The site on this RloB family protein from Atopobiaceae poses a mixed chemical problem. Two helical stretches present small residues and a few exposed hydrophobic side chains among lysines and arginines, so a binder has to cover nonpolar surface while accommodating nearby positive charge. The binder here is a helical minibinder of 66 residues. All structures and binding effects described are model predictions, and experiments might show something different.

Target sequence: MAGRSLKHTSLKKGRPRANIRNRKKRCLIVSGGEVTEARYFEVLQARYQNLVFCVKSDVGAPDQLAGYASAIVSGRKGRADEDGYRAIFVVVDVDEFQVERLQMAQRKCDLADALLVISNPCFEVWLIDYRQACPDSFTTTKVCEGKAEALGLVDGPRNKALSSDFVCDVAESLEKATSNAERHNTDERKSKRERLDSLDFAPWTDMPALIDSLDRLNQG

Starting binder sequence: MSIKEKYKEKMERLLEEYKAKMSEEQKFTFEIMKSLFSDFLEALNNGASEEEMEDYYELFLAAYNR

This is the structural model for those sequences.
């Protein structure tokens, strides 16, 4: 489990001064099935000097991933240790799942104070937002994946690395991506996302909420 | 019996007792408990460590105690 390496690796980087409190804050990120998300978060790490991401990818439905992440957190919550996670994110796509899976994922996340990060239909909505606000017609995974590839954000078919040109943009163009996401994250879609009684709110991504959480945690 | 089996038996007993006594409002919690038990069983079947199994058990108890 790569996410627990903070103590070992981060102690070799830039010696904190008087700042013995400069242990990097650990964030757990659990994502479903896709190599793309894991690589995205690895690259995003560079933006956050005070954070270390523990990225865990697994194949599973949203509620199973939420259970996995929540169990990890609960087992360590009796903590006397500073090695606990300061934030927990469960990153999931809507894809072809039934709403009940997403509802249960939300319930499990609430139990563990984890943030459920939904992208509807898929994470590529957020990648497209780096270039343009994801168009309203982009409501299927196939369309979004095709557009991300056409925009040169990934190197070919799914499960490919982020393109080297896009890697340079991940940390530097985050404000543009957030602004674009907020344009298609309309009030109507937000209301539906909050109720989560249907999945009819594409295109949508909770990534701006994740970024806001990371920005706050990194500052303070 | 193993600690993993003790956890399993405890969760089964708590699910049974909860179902028998739950109010309408508690049906929500019961569904969460069932889903967490399913996660536990999946982990058990996949050979998860005692530490991982304890993590799932503690999460189940957190739901039960809400």
């Amino acid at each position: 489990m790569a996410g627990r390496s903070l103590k070992h690796t981060s102690l070799k980087k830039g010696r904190p001064r008087a700042n013995i409190r400069n242990r990097k804050k650990r964030c757990l990120i659990v994502s479903g099935g896709e190599v793309t998300e894991a690589r995205y978060f690895e690259v995003l790490q560079a933006r956050y000097q005070n954070l270390v991401f523990c990225v865990k990818s697994d194949v599973g439905a949203p509620d199973q991933l939420a259970g996995y992440a929540s169990a990890i957190v609960s087992g360590r919550k009796g903590r006397a240790d500073e090695d606990g996670y300061r934030a927990i994110f469960v990153v999931v796509d809507v894809d072809e799942f039934q709403v009940e899976r997403l509802q249960m994922a939300q319930r499990k996340c609430d139990l563990a104070d984890a943030l459920l990060v939904i992208s509807n239909p898929c994470f590529e909505v957020w990648l497209i937002d780096y270039r343009q606000a994801c168009p309203d017609s982009f409501t299927t995974t196939k369309v979004c994946e095709g557009k991300a590839e056409a925009l040169g954000l990934v190197d070919g078919p799914r499960n490919k690395a982020l393109s080297s040109d896009f890697v340079c943009d991940v940390a530097e163009s985050l404000e543009k991506a957030t602004s674009n996401a907020e344009r298609h994250n309309t009030d109507e879609r937000k209301s539906k996302r909050e109720r989560l009684d249907s999945l009819d709110f594409a295109p949508w991504t909770d990534m701006p909420a994740l970024i806001d959480s990371l920005d706050r945690l990194n500052q303070g | 019996m193993s600690i993993k089996e003790k956890y399993k038996e405890k969760m089964e007993r708590l699910l049974e007792e909860y179902k028998a006594k739950m109010s309408e409002e508690q049906k929500f919690t019961f569904e969460i408990m069932k889903s967490l038990f399913s996660d536990f069983l999946e982990a058990l079947n996949n050979g998860a460590s005692e530490e991982e199994m304890e993590d799932y058990y503690e999460l189940f108890l957190a739901a039960y105690n809400r």

The starting binder meets the target with its second and third helices. On helix 2, F28 lies against target R107, I32 against M104 and R107, and S35 against M104, while S35, L36 and D39 all engage target K108. On helix 3, D55, Y56 and L59 cover the target stretch from Y68 to G75, and L59, A63 and the terminal loop residue R66 reach target L111. Each candidate is made from the current lead, initially this starting design, and is compared with it.

The first candidate carries S35A/D39W on helix 2. In the current lead, S35 rests on target M104 and hydrogen bonds to K108, and D39 forms a salt bridge with the same lysine. The predicted effect is strongly negative. The candidate cannot be placed reliably on the target, so its new contacts are unknown. Removing both polar partners of K108 is a plausible cause, although the bulk of tryptophan may also contribute.

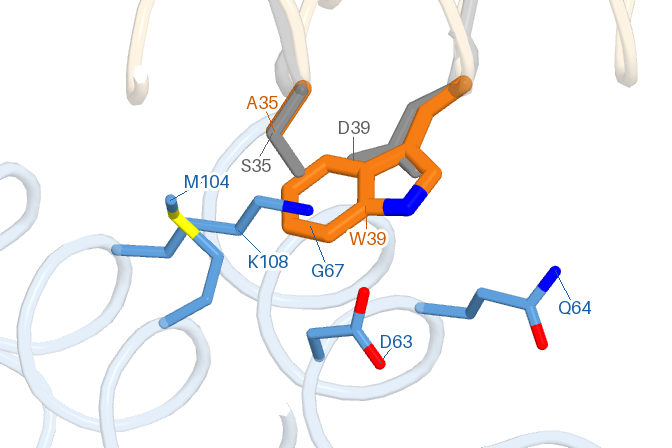
S35A/D39W laid onto the current lead's pose, with old side chains gray, new ones orange, and target D63, Q64, G67, M104 and K108 blue. Dashes in these pictures mark polar contacts in a single prediction; a bond that most other predictions lack is treated as absent in the text.

D39S/E51Q replaces the aspartate that pairs with target K108 and neutralizes a helix 3 glutamate that has no persistent contact at this stage. This candidate underperforms in silico by a wide margin. Again no dependable bound structure emerges. Since S35 is intact and serine adds no bulk, loss of the salt bridge is the likeliest explanation, though the two edits are not separated.

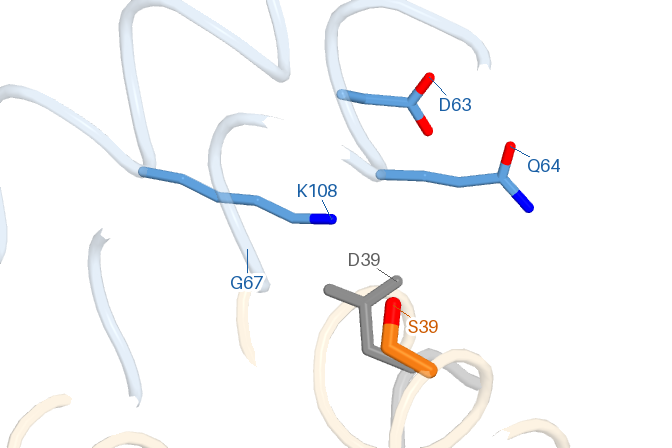
D39S laid onto the current lead's pose, near target D63, Q64, G67 and K108.

In F28Y/N46R, both edits fall on helix 2, where F28 lies against target R107 and N46 makes no lasting contact. The predicted effect is positive, and the candidate becomes the current lead. Y28 keeps the contact with R107, while R46 stays off the target. The contacts do not explain the gain.

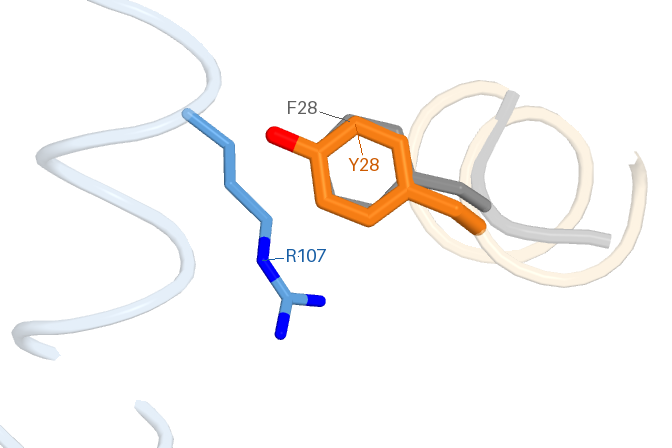
F28Y beside target R107.

E58Y/A62K changes helix 3, where E58 grazes target S74 and G75 and A62 has no steady partner. The pair outperforms the current lead in silico and is carried forward. Y58 only brushes S74 and R76, but K62 lies against target L111 and hydrogen bonds to its backbone. Lysine suits such a spot because its methylene groups can cover a leucine while its amine reaches a carbonyl. That new contact may account for the gain, although a contribution from Y58 is not excluded.

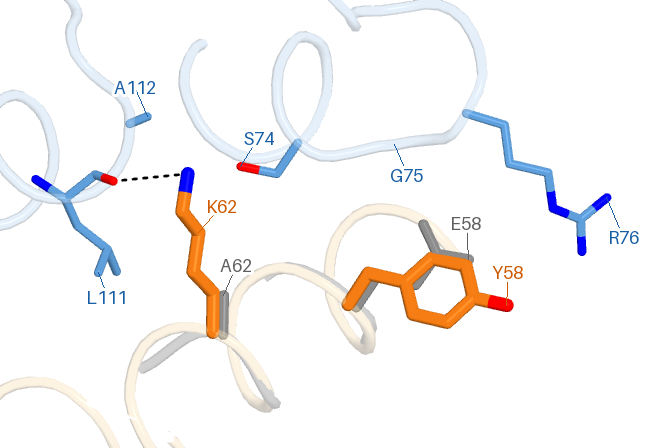
E58Y/A62K with target S74, G75, R76, L111 and A112.

L36F/D55G/L59A alters the middle of the interface. Binder L36 rests on target K108, D55 on A71 and G75, and L59 on S70, A71, S74 and L111. The predicted effect is positive, so all three edits enter the current lead. F36 now spans target G67, S70 and K108, linking the two helical stretches. G55 makes only glancing contacts, A59 retains S70, and binder Y58 settles against S74. One reading is that smaller side chains let helix 3 sit closer while the phenyl ring fills the space over a target glycine, but no edit can be credited alone.

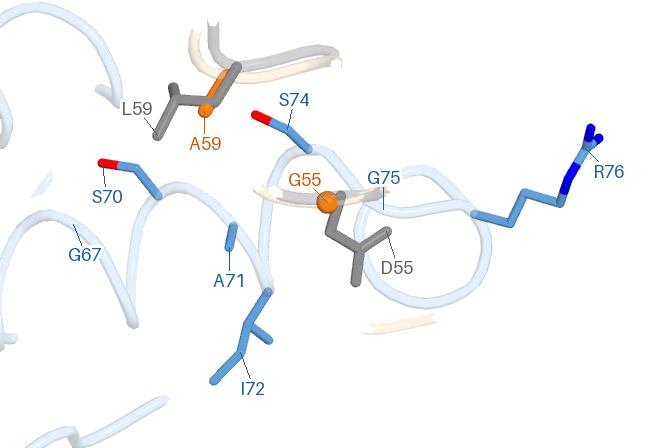
D55G and L59A facing target G67, S70, A71, S74 and G75.

The next candidate, R46Y/Y58V, exchanges an arginine with no stable contact and the tyrosine that now leans on target S74. Predicted binding is essentially unchanged, and the current lead is retained. Y46 finds no partner, and V58 still meets S74. An aromatic ring appears unnecessary for that contact.

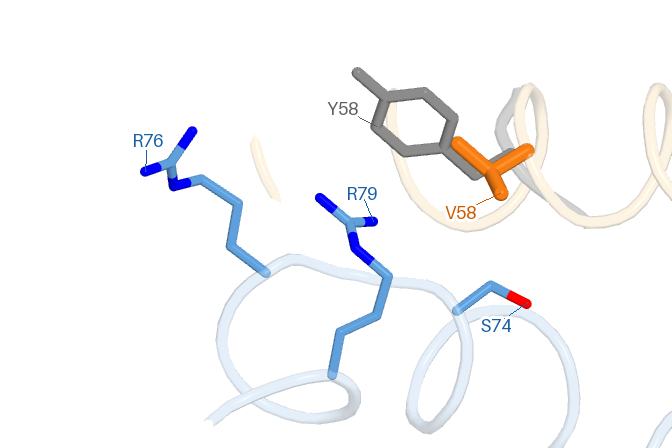
Y58V near target S74, R76 and R79.

Y57F/Y58L/R66Q involves Y57, which has no regular contact, Y58 on target S74, and the terminal R66 on target L111. The candidate underperforms markedly in silico. Yet F57 remains off the target, L58 and Q66 keep the partners of their predecessors, and binder E51 gains a salt bridge with target R79. These contacts offer no explanation for so large a loss.

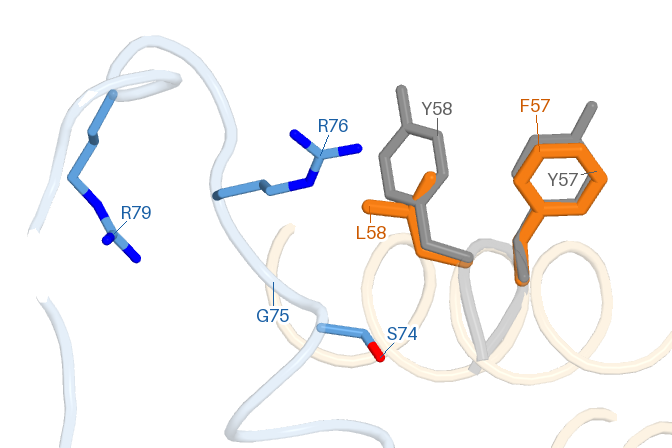
Y57F and Y58L with target S74, G75, R76 and R79.

E42H/A59Q edits both contacting helices. In the current lead, E42 hydrogen bonds to target Q64 and A59 sits against S70. Here the predicted effect is negative. H42 scarcely reaches Q64, whereas Q59 contacts S70 and S74 and hydrogen bonds to the latter. The surroundings also rearrange: binder F36 trades target G67 for L111, Y58 leaves S74, and E51 and Y56 pick up G75 and G67, respectively. The longer side chain at 59 may disturb the fit by more than its hydrogen bond repays, though the histidine could share responsibility.

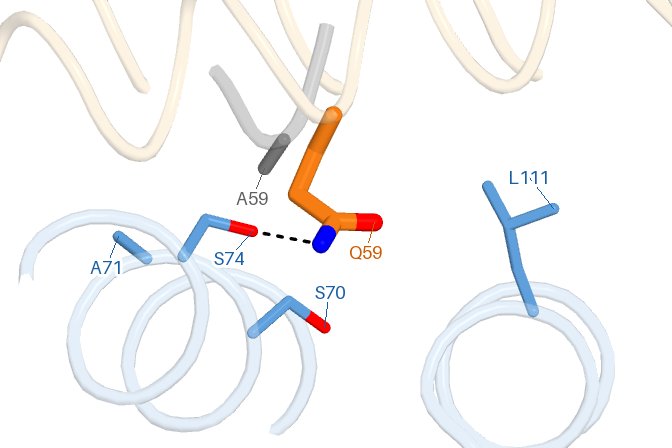
A59Q among target S70, A71, S74 and L111.

With E54A/A63E, helix 3 loses an acid at one position and gains one at another. E54 forms a salt bridge with target R76, and A63 lightly touches L111. The result is a large negative predicted effect. A54 has no partner, E63 remains at the fringe of L111, and the contacts of binder F36 with G67 and binder R66 with L111 are lost. A carboxylate next to a leucine is plausibly unfavorable, and the missing charge near R76 may add to the cost.

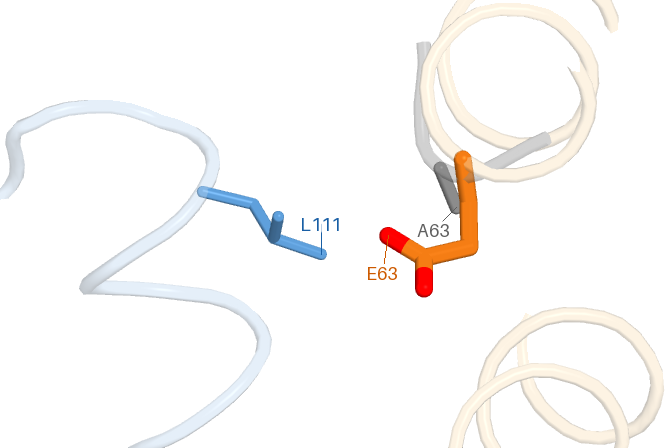
A63E beside target L111.

S35M/F36S changes neighbors on helix 2. S35 contacts target M104 and hydrogen bonds to K108, while F36 covers G67, S70 and K108. In silico, this candidate underperforms severely. M35 keeps M104 but lacks the hydrogen bond, S36 holds no contact, and binder K62 no longer lies against L111. Serine probably leaves empty the space that the ring filled, while K108 also loses a polar partner.

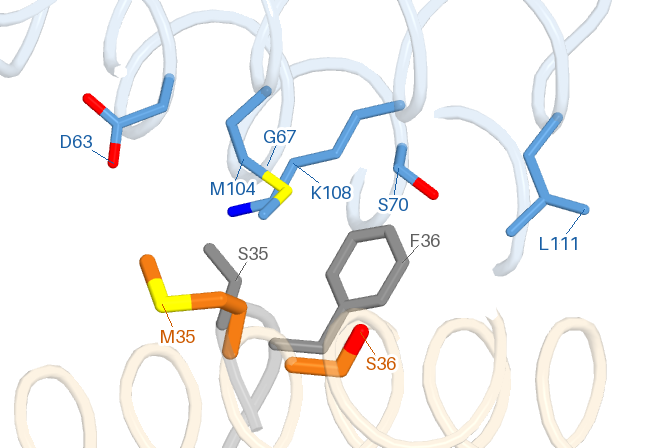
S35M/F36S with target D63, G67, S70, M104, K108 and L111.

S35E/G55M replaces the same serine, the partner of M104 and K108, together with the glycine that skims target S70, A71, S74 and G75. The predicted effect is strongly negative. E35 still meets M104, but it loses the hydrogen bond and sits close to target D63, a like charge. M55 reaches A71, I72 and G75, and binder F36 shifts from G67 to L111. Repulsion at 35 and crowding at 55 are both reasonable causes, and an acid evidently need not find a favorable neighbor even on a largely basic site.

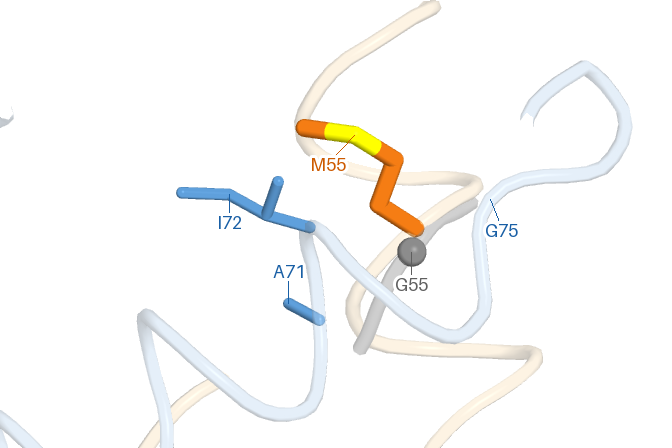
G55M against target A71, I72 and G75.

Y28F/Y58E restores two starting residues in place of the tyrosines on target R107 and S74. The candidate is about level with the current lead in silico and is not adopted. F28 and E58 maintain those same contacts. This suggests that neither tyrosine is needed in the present background, and it points indirectly to N46R and A62K as contributors to the earlier gains.

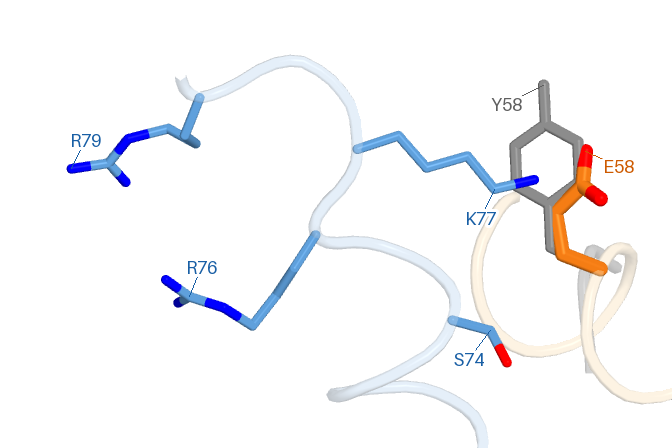
Y58E with target S74, R76, K77 and R79.

In Y56F/R66N, the edited residues are the tyrosine lying on target Y68 and A71 and the terminal arginine on L111. The predicted effect is neutral, leaving the current lead in place. F56 keeps both partners and adds G67, and N66 still meets L111. The hydroxyl at 56 and the charge at 66 both seem dispensable, so loss of that charge alone is an unlikely explanation for the earlier candidate containing R66Q.

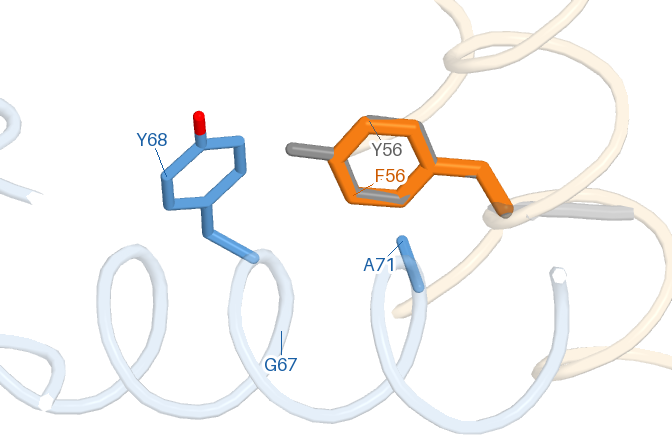
Y56F over target G67, Y68 and A71.

R46Y/E54V/Y56W combines edits at the noncontacting R46, at E54, which pairs with target R76, and at Y56 on Y68 and A71. It underperforms the current lead in silico. Y46 and V54 have no stable contacts, and W56 keeps the tyrosine's partners. Because R46Y also appears in a neutral candidate, the likelier causes are the loss of the acid at 54, valine's low helix propensity, or the larger ring at 56.

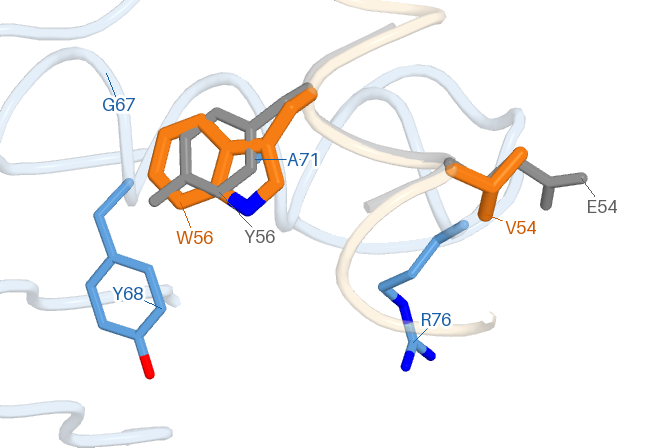
E54V and Y56W with target G67, Y68, A71 and R76.

F36Y/D39Q adds a hydroxyl to the ring over target G67, S70 and K108, and puts an amide in place of the aspartate paired with K108. The predicted effect is negative. Y36 retains all three contacts and hydrogen bonds to S70. Q39 lies against Q64 and G67 and hydrogen bonds to both K108 and the Q64 backbone. The added hydrogen bonds may fail to replace a charge pair, or burying the hydroxyl may carry a desolvation cost.

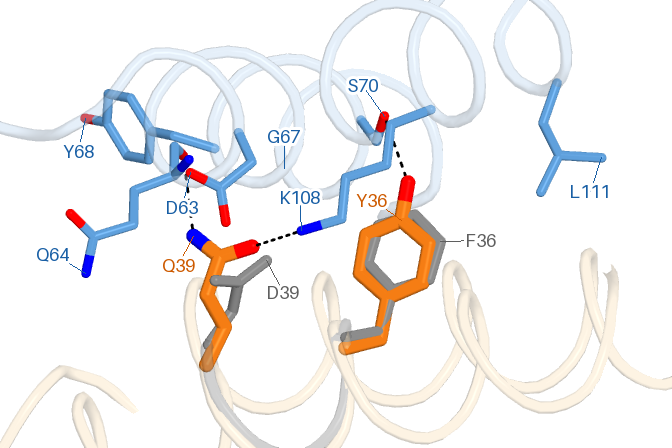
F36Y/D39Q among target Q64, G67, S70 and K108.

D39S/Y56N/A63S places small polar residues at the salt bridge to target K108, the aromatic contact with Y68 and A71, and the light contact with L111. This candidate underperforms greatly in silico. S39, N56 and S63 only graze K108, A71 and L111, respectively, and binder F36 loses G67. The shortened side chains at 39 and 56 probably weaken the hold of both helices at once.

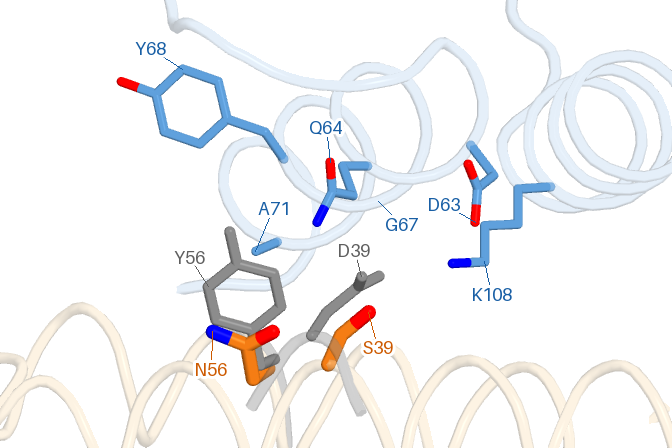
D39S and Y56N with target Q64, G67, Y68, A71 and K108.

E42A/E54D truncates the glutamate that hydrogen bonds to target Q64 and shortens the one paired with R76. There is no appreciable predicted effect, and the current lead stands. Neither A42 nor D54 holds a persistent contact, so both interactions appear expendable. Aspartate does preserve negative charge near the target's basic residues, unlike alanine or valine at 54. That may matter, or the losses in those earlier candidates may stem from their other edits.

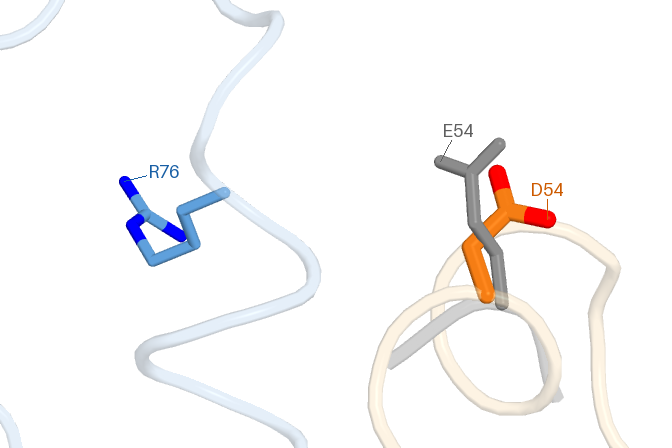
E54D near target R76.

The best design overall is the one produced by L36F/D55G/L59A, which carries F28Y/L36F/N46R/D55G/E58Y/L59A/A62K relative to the start. It far outperforms the starting design in silico, and its interface is predicted with confidence.

Final binder sequence: MSIKEKYKEKMERLLEEYKAKMSEEQKYTFEIMKSFFSDFLEALNRGASEEEMEGYYYAFLKAYNR

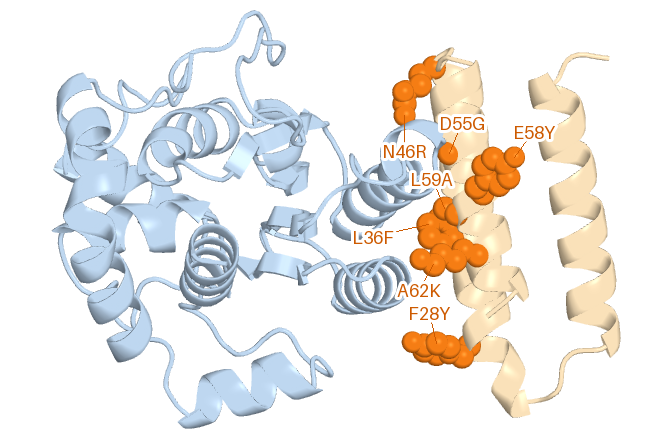
The final complex, with the target pale blue, the binder pale orange and the side chains that differ from the start as orange spheres.

The predictions favor a binder whose helix 2 surrounds target K108, with a small hydrogen bonding residue at 35, a phenylalanine at 36 that also covers G67 and S70, and an aspartate at 39. Every candidate that alters S35 or D39 underperforms, although always in the company of another edit. I32 and either phenylalanine or tyrosine at 28 extend this face over target M104 and R107. On helix 3, the favored pattern is small residues at 55 and 59 against the target stretch from S70 to G75, tyrosine or phenylalanine at 56 on Y68 and A71, and a lysine at 62 reaching L111 and its backbone.

At the rim, binder E51 and E54 pair with target K77 and R76 in the model, though aspartate is tolerated at 54, and positions 42, 46, 58 and 66 each accept at least one alternative. The predictions argue against renewed bulk at 55 or 59, small polar residues at 36 or 56, and acids at 35 near target D63 or at 63 near L111. They also give no support for trading the salt bridge to K108 for additional neutral hydrogen bonds.